Scientist: A tyrosine stands out on one of the target's loops, in a site rich in lysine and arginine. The target is a DUF4258 domain-containing protein from Cyclobacteriaceae, possibly just one domain of it.

Its sequence is: MKNFHFPGTIQLSNHCSSRIIQRGISDEAIRLVIYYGDIIHKQRLKFHFLTRARCQKLDIPIELVRDLMVITNLNRTEVVTCYKNPNAIHEVKKKSKRLGRTPKYQKQNRQIIRELKKQQVA

The starting minibinder, 89 residues long, is: HHHHHHHEEEEEEEEENERLMERITAIFESRLVEAVQRFDEMAQRNGGRITPEMDEEYDRVMQEIAQNMFEALEEFEEEMEEERRRRQQ

The two are predicted to dock like this:
Amino acid sequence: MKNFHFPGTIQLSNHCSSRIIQRGISDEAIRLVIYYGDIIHKQRLKFHFLTRARCQKLDIPIELVRDLMVITNLNRTEVVTCYKNPNAIHEVKKKSKRLGRTPKYQKQNRQIIRELKKQQVA
Amino acid sequence: HHHHHHHEEEEEEEEENERLMERITAIFESRLVEAVQRFDEMAQRNGGRITPEMDEEYDRVMQEIAQNMFEALEEFEEEMEEERRRRQQ
Repeated sequence: MKNFHFPGTIQLSNHCSSRIIQRGISDEAIRLVIYYGDIIHKQRLKFHFLTRARCQKLDIPIELVRDLMVITNLNRTEVVTCYKNPNAIHEVKKKSKRLGRTPKYQKQNRQIIRELKKQQVA
Repeated sequence: HHHHHHHEEEEEEEEENERLMERITAIFESRLVEAVQRFDEMAQRNGGRITPEMDEEYDRVMQEIAQNMFEALEEFEEEMEEERRRRQQ
């Protein structure tokens, strides 16, 4: 295995650390995704993932990080959570049109937005 | 005079929109954290053991919350763009 450099210190919450160990997701896989993966920003959250192409370029075993999405805070000091899903990269990159949005979420999201706008007028 | 006045209003609106988007994100970040906590409680009730079915449910829930967040942020951005276009007409 190549020696990969992991600059800085990132913390897993006690809860998140226990979950990852029980699921067999290695600390190495998480750090590879964070430090060598692509990043999509959603405000103060970072969504980290490794593509097949980037794994091939960096000689990272794809099976170690396949389908793994890691969510961190903005300064990458803490992992909020991680999950595996074959569609995770596609969904994080995809921009939906209103017709392609999930009907269940649309109603809830419109309510959230309305409430937040009310609070800003104070 | 007009250029300075309009420039400052646009900056204030952009800053306010950014704050609202951060508040939307905070709601969904809280939902992610709460879901992790609920799943941990479920695992504890199962003697700390995690079944394949529990793993699949966890991953499904996390992806659903993330997708919901993406759609909420997109909905907000579209509403702000529509409001801006109406003001320019």

Colleague: That is the target's Tyr105, which meets the binder's second helix. Every structure and binding effect here comes from computation, with nothing measured. Mutations are always in the binder, and the partners we name belong to the target. Each variant is made from, and compared with, the best so far, our working design.

Scientist: Ile24 rests on target Leu116, and Glu83 forms a salt bridge with Lys117. Should I24S with E83I be considered a gain-of-binding variant?

Colleague: No, predicted binding drops sharply, and no reliable pose emerges. Giving up both a hydrophobic contact and a charge pair may be too costly.

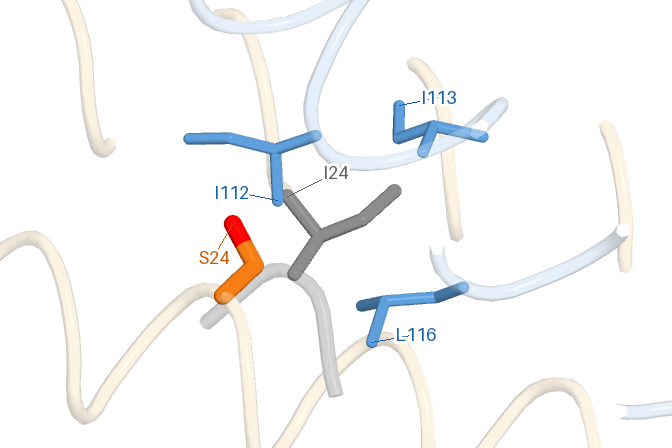
I24S near Ile112, Ile113 and Leu116, with the old side chain gray, the new one orange and target residues blue. Only one of the repeated predictions is pictured each time, with dashes for its possible hydrogen bonds; some don't hold up in repeat predictions, and the text doesn't count them.

Scientist: Phe39 grazes target Arg19, and Leu73 leans on Lys42. Quick sanity check on F39Y with L73Y: gain, loss, or wash?

Colleague: A large predicted loss, with no trustworthy placement of the binder. Tyrosine might be too bulky beside Lys42, though either mutation could be responsible.

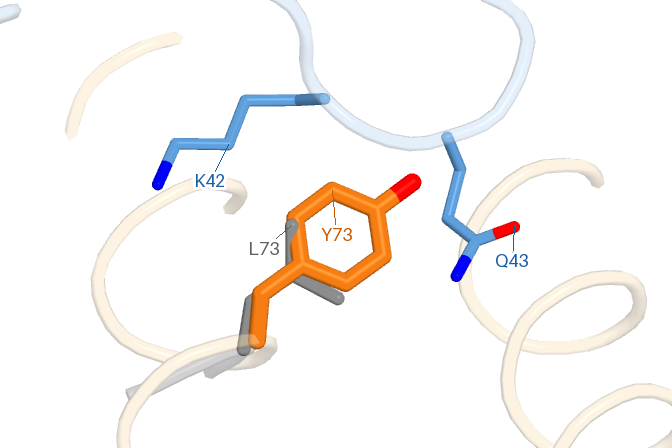
L73Y beside target Lys42 and Gln43.

Scientist: Gln67 contacts target Thr102 and Tyr105, Met69 lies on Leu45 and Phe47, and Glu75 pairs with Arg98, Arg101 and Arg110. Does combining Q67E, M69Y and E75L weaken the interaction?

Colleague: No, the modelled interaction tightens, and this becomes the working design. Tyr69 stays on Phe47 and hydrogen-bonds to the Lys42 backbone, while Leu75 nestles against Asn109, Arg110 and Ile113. Together these may outweigh the lost salt bridges and Glu67's awkward position near the like-charged target Glu91.

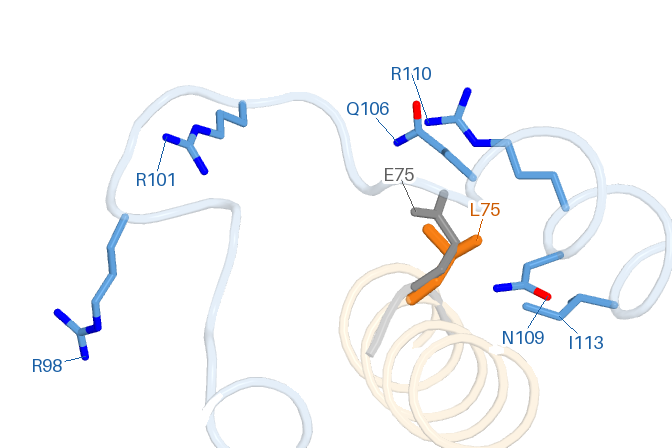
E75L among target Arg98, Arg101, Asn109, Arg110 and Ile113.

Scientist: The binder's Arg23 touches target Leu116 and hydrogen-bonds to Gln119, and Leu75 sits as you describe. Is R23S with L75S a gain-of-binding variant?

Colleague: Yes, it gains predicted binding, and both carry forward. Ser23 still meets Leu116, while Ser75 only brushes Ile113. These reduced contacts don't explain the gain, although binder Tyr69 now also reaches Leu45.

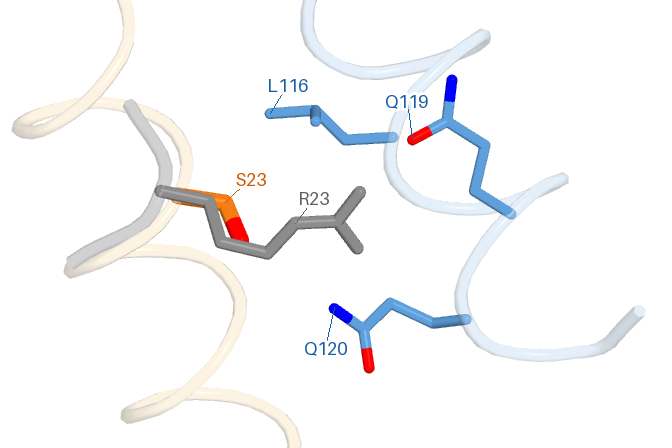
R23S near target Leu116, Gln119 and Gln120.

Scientist: Tyr69 bonds to the target's Lys42 backbone, Glu71 to the backbone of Lys104 and Tyr105, and Glu79 pairs with Lys117. Y69F, E71N and E79Y: gain, loss, or wash?

Colleague: A heavy predicted loss. Phe69 keeps the packing but lacks the hydroxyl for that bond. Asn71 leaves the Tyr105 loop for Asn109, and Tyr79 replaces the salt bridge with a hydrogen bond. Weakening several polar anchors together probably hurts.

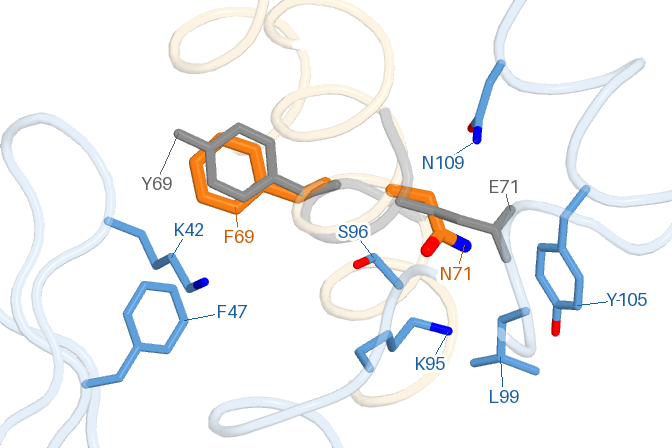
E71N and Y69F with target Lys42, Phe47, Tyr105 and Asn109.

Scientist: Tyr58 hydrogen-bonds to target Thr81, Gln63 to Tyr83, and Glu74 to Ser96, while Glu71 holds the Tyr105 loop. Do Y58F, Q63R, E71N and E74D weaken the interaction?

Colleague: Yes, greatly, in the prediction. All those hydrogen bonds disappear, and Asn71 finds no stable partner. Arg63 reaches the Lys84 backbone, but that seems poor compensation.

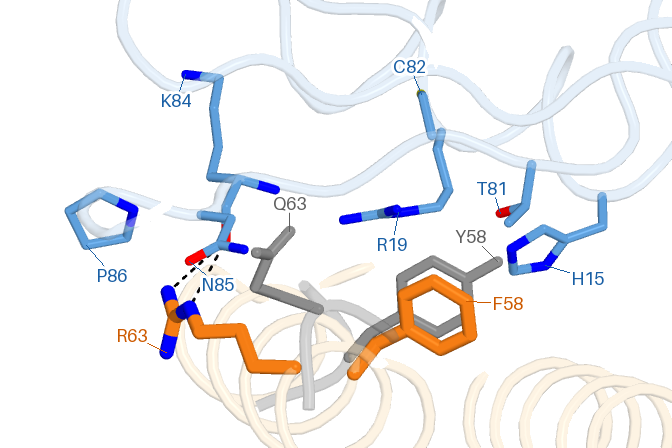
Q63R and Y58F near target Arg19, Thr81, Lys84 and Asn85, with the old binder laid onto the new pose.

Scientist: Met21 touches target Gln43, Tyr69 bonds to the Lys42 backbone, and Glu74 contacts Lys95 and Ser96. Should M21K, Y69M and E74D count as a gain?

Colleague: No, computed binding falls steeply. Lys21 stays on Gln43, and Asp74 gains a salt bridge with Lys42. Met69, however, loses its hold on Lys42, and binder Glu22 separates from Arg44. Those losses plausibly dominate.

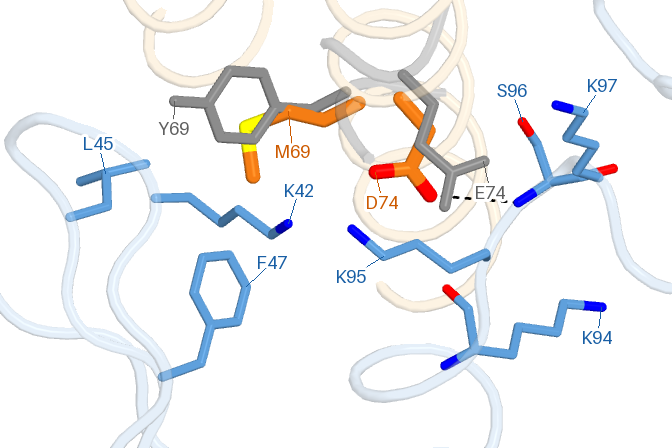
Y69M and E74D around target Lys42, Phe47, Lys95 and Ser96.

Scientist: Phe70 sits among target Lys42, Phe47, Glu91 and Val92, and Glu83 pairs with Lys117. Quick check on F70H with E83A: gain, loss, or wash?

Colleague: A major predicted loss, leaving no dependable pose. Polar histidine probably suits that partly hydrophobic pocket less well, though the salt bridge is removed too.

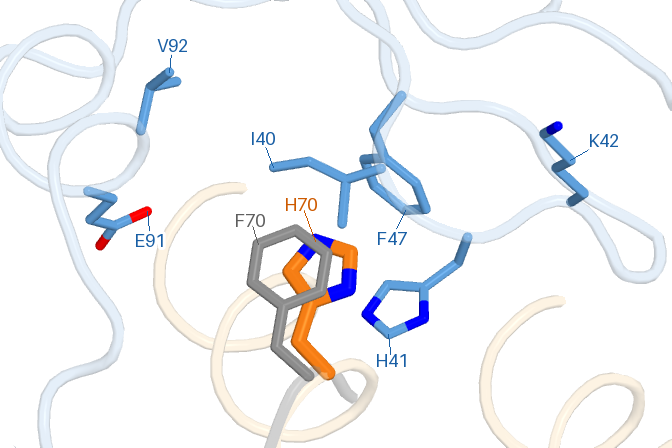
F70H amid target Lys42, Phe47, Glu91 and Val92.

Scientist: Gln63 bonds to target Tyr83, Glu71 holds the Tyr105 loop, and Ser75 skims Ile113. Do Q63F, E71L and S75Q weaken the interaction?

Colleague: Yes, the modelled interaction is much weaker. Gln75 adds hydrogen bonds to Gln106 and Asn109, but Phe63 and Leu71 offer only packing. Their side chains cannot replace the hydrogen bonds of the originals, which may be the cost.

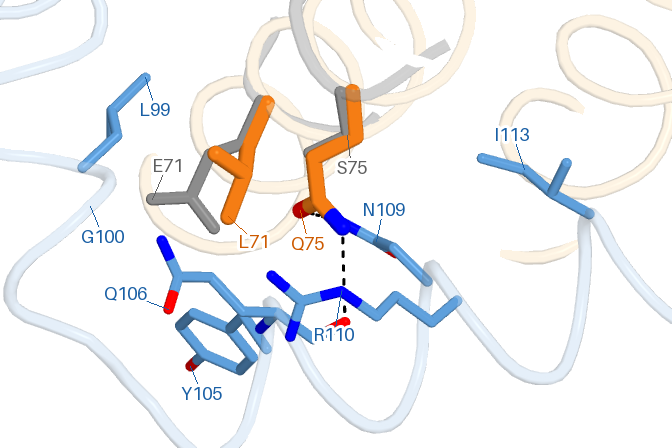
E71L and S75Q near target Leu99, Tyr105, Gln106 and Asn109.

Scientist: Leu20 lies on target Leu116, Lys117 and Gln120, and Glu64 grazes Tyr105. Glu29 pairs with Arg44, and Glu79 with Lys117. Would L20V, E29S, E64K and E79I gain binding?

Colleague: No, predicted binding is far poorer, and the pose is unresolved. Stripping acids and adding a lysine likely suits this positively charged surface badly.

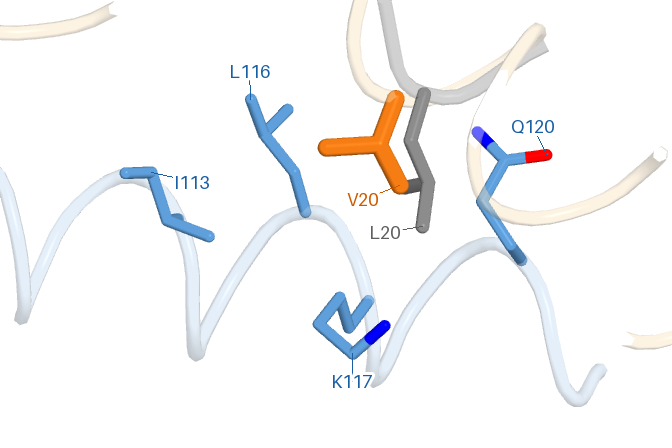
L20V facing target Ile113, Leu116, Lys117 and Gln120.

Scientist: Met21 touches target Gln43, Glu22 pairs with Arg44, and Ser23 meets Leu116. M21W, E22L and S23F: gain, loss, or wash?

Colleague: A large predicted loss, without a credible complex. Adjacent bulky hydrophobes may crowd the site, and leucine cannot pair with arginine's charge.

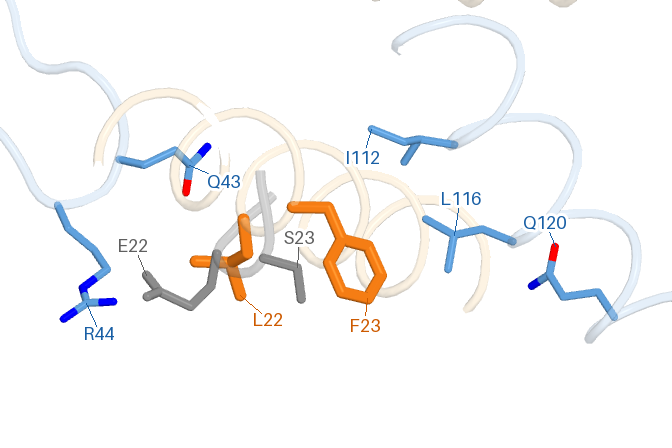
E22L and S23F near target Gln43, Arg44 and Leu116.

Scientist: Tyr58 touches target Arg19 and bonds to Thr81, Asp59 engages target Arg23 and Lys84, and Phe76 rests on Ile113. Do Y58F, D59N and F76A weaken the interaction?

Colleague: No, it is predicted to tighten, making this the working design. Phe58 moves onto target Arg23, and Asn59 hydrogen-bonds to that arginine and the Lys84 backbone. Ala76 hardly reaches Ile113, but binder Leu20 now does. Repacking may help, and the Thr81 bond appears dispensable.

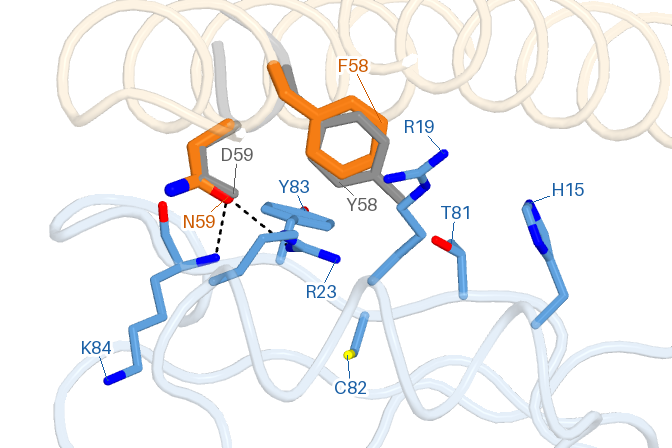
D59N and Y58F beside target Arg19, Arg23, Thr81 and Lys84.

Scientist: Ser23 meets target Leu116, Gln44 grazes Arg19, Ala66 grazes Tyr83, and Glu71 holds the Tyr105 loop. Should S23R, Q44N, A66I and E71V be considered a gain?

Colleague: No, they lose a great deal of predicted binding. Binder Arg23 bonds to the Leu116 backbone, Asn44 bonds to Arg19, and Ile66 packs against target Phe47, Ile71 and Tyr83. Yet Val71 shifts to Leu99 and Gly100, and losing the hold on Tyr105 may outweigh those additions.

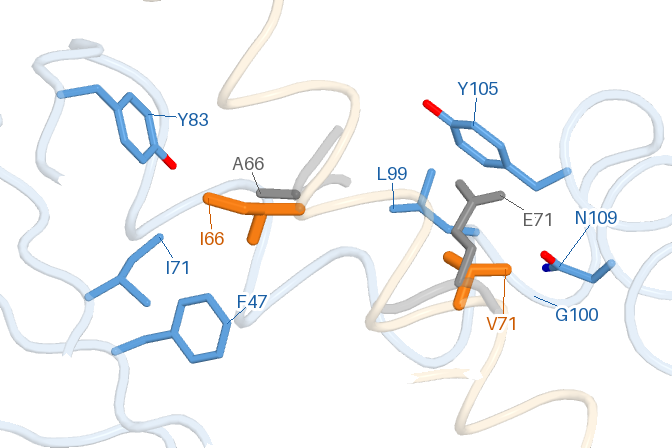
E71V and A66I with target Phe47, Tyr83, Leu99 and Tyr105.

Scientist: Glu13 has no lasting partner, Glu71 holds the target's Tyr105 loop, and Glu74 bonds to Ser96. E13L, E71H and E74D: gain, loss, or wash?

Colleague: A predicted wash, so the working design stays. Leu13 remains free, and Asp74 keeps the Ser96 bonds. His71 packs on Tyr105 and Gln106 and hydrogen-bonds to Asn109, perhaps making up for the glutamate.

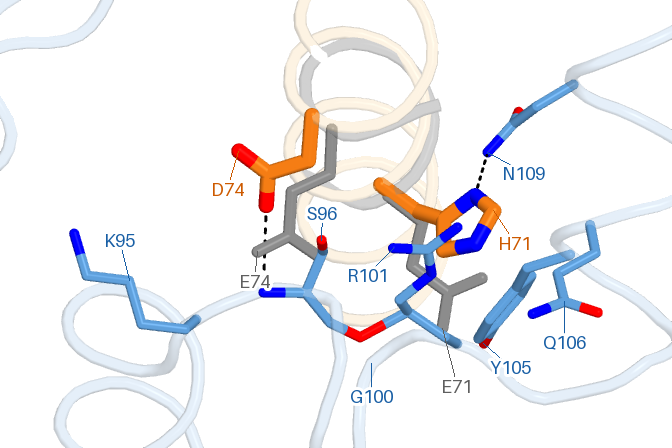
E71H and E74D near target Ser96, Tyr105, Gln106 and Asn109.

Scientist: Ser23 meets target Leu116, Ala26 skims Arg44, Thr51 has no steady partner, and Ser75 brushes Asn109 and Ile113. Do S23Q, A26E, T51S and S75L weaken the interaction?

Colleague: No, modelled binding improves, and all are kept. Leu75 again packs against Asn109, Arg110 and Ile113, while the other mutated positions keep similar contacts. That packing may contribute, but serine here also appeared in an improved variant, so leucine cannot take sole credit.

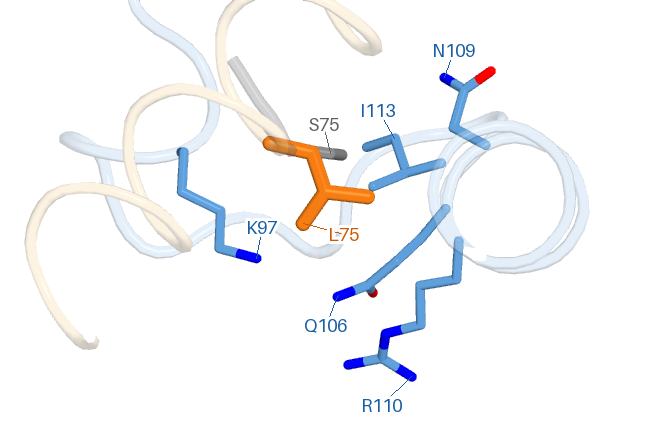
S75L against target Asn109, Arg110 and Ile113.

Scientist: Asp40 pairs with target Arg19, Glu71 holds the Tyr105 loop, and Ala72 touches Asn109. Do D40E, E71V and A72G make a gain-of-binding variant?

Colleague: No, predicted binding declines. Glu40 loses the salt bridge, Val71 touches Tyr105 without hydrogen bonding, and Gly72 scarcely reaches Asn109. Glycine may also loosen the helix.

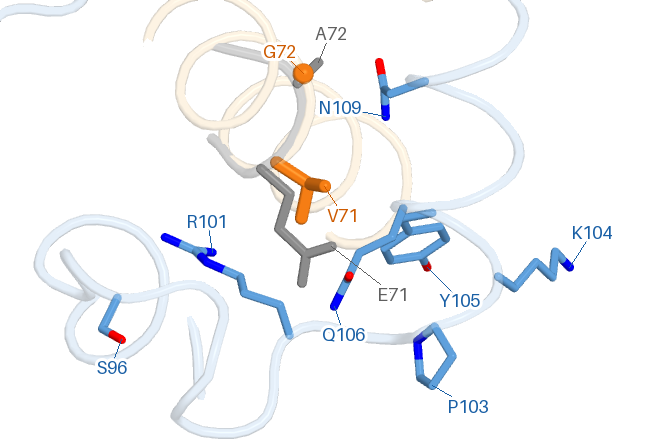
E71V and A72G near target Arg101, Tyr105, Gln106 and Asn109.

Scientist: Glu29 engages target Arg44, Leu45 and Asn73, and Ala76 touches Ile113. Sanity check on E29H with A76P: gain, loss, or wash?

Colleague: A severe predicted loss, with no convincing pose. Histidine gives up the negative charge beside Arg44, and proline probably disrupts the second helix.

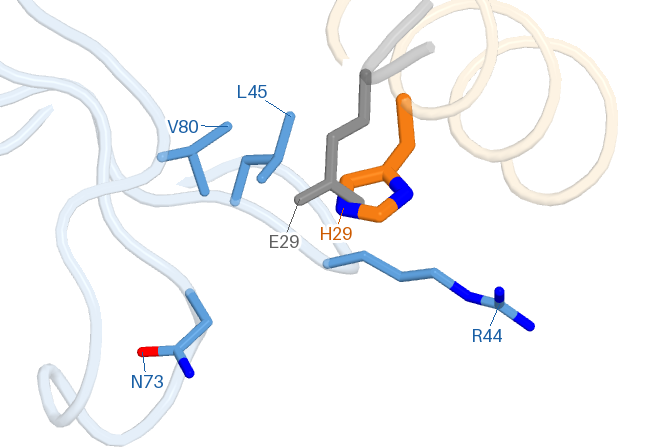
E29H beside target Arg44, Leu45 and Asn73.

Scientist: Leu20 lies on target Leu116, Arg49 grazes Gln22, and Tyr69 bonds to the Lys42 backbone. Do L20F, R49Q and Y69M weaken the interaction?

Colleague: Yes, by a wide margin in the prediction. Phe20 spreads across Ile113, Leu116, Lys117 and Gln120, and Gln49 changes little. Met69 again loses Lys42, and binder Glu22 again leaves Arg44, which may explain the decline.

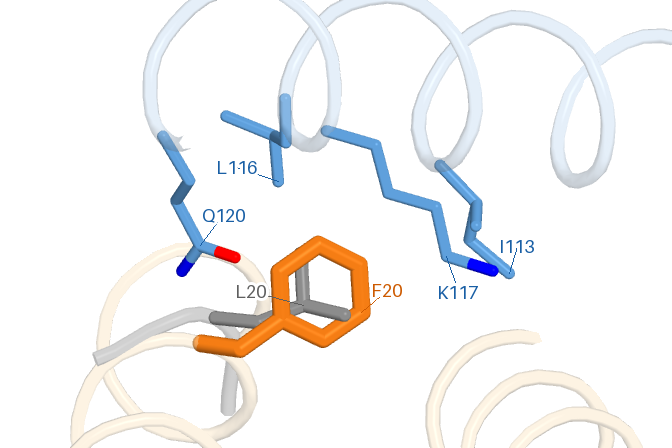
L20F against target Ile113, Leu116, Lys117 and Gln120.

Scientist: Which design comes out best overall?

Colleague: The working design, whose predicted binding is far better than the start's, with a confidently modelled interface. Relative to the start, it carries R23Q, A26E, T51S, Y58F, D59N, Q67E, M69Y, E75L and F76A.

Its sequence is: HHHHHHHEEEEEEEEENERLMEQITEIFESRLVEAVQRFDEMAQRNGGRISPEMDEEFNRVMQEIAENYFEALELAEEEMEEERRRRQQ

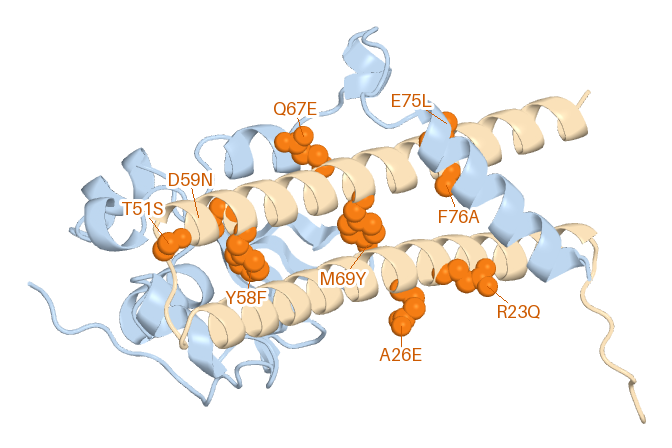
The whole final complex, with the target pale blue, the binder pale orange and side chains that differ from the start as orange spheres.

Scientist: So what does this target want from a binder?

Colleague: Mutations always came in groups, so each position's role is inferred. The predictions favor an aromatic core on the second helix, with Tyr69 and Phe70 against target Lys42 and Phe47, and tyrosine's hydroxyl available to the Lys42 backbone. Position 71 suits a hydrogen-bonding side chain that stays on target Tyr105: glutamate, or possibly histidine.

They also favor hydrophobic Leu20, Ile27, Phe28 and Leu75 along the target helix bearing Ile112, Ile113 and Leu116. Around these, acids should meet the target's positive charges: Glu22 and Glu29 at Arg44, Asp40 at Arg19, Asp55 at Arg23, and Glu79 at Lys117. Salt bridges at binder positions 59 and 75 appear expendable.

The predictions argue against stripping several acids at once, putting valine, leucine or asparagine at 71, crowding positions 21 to 23 with bulky hydrophobes, and placing proline or glycine within the second helix.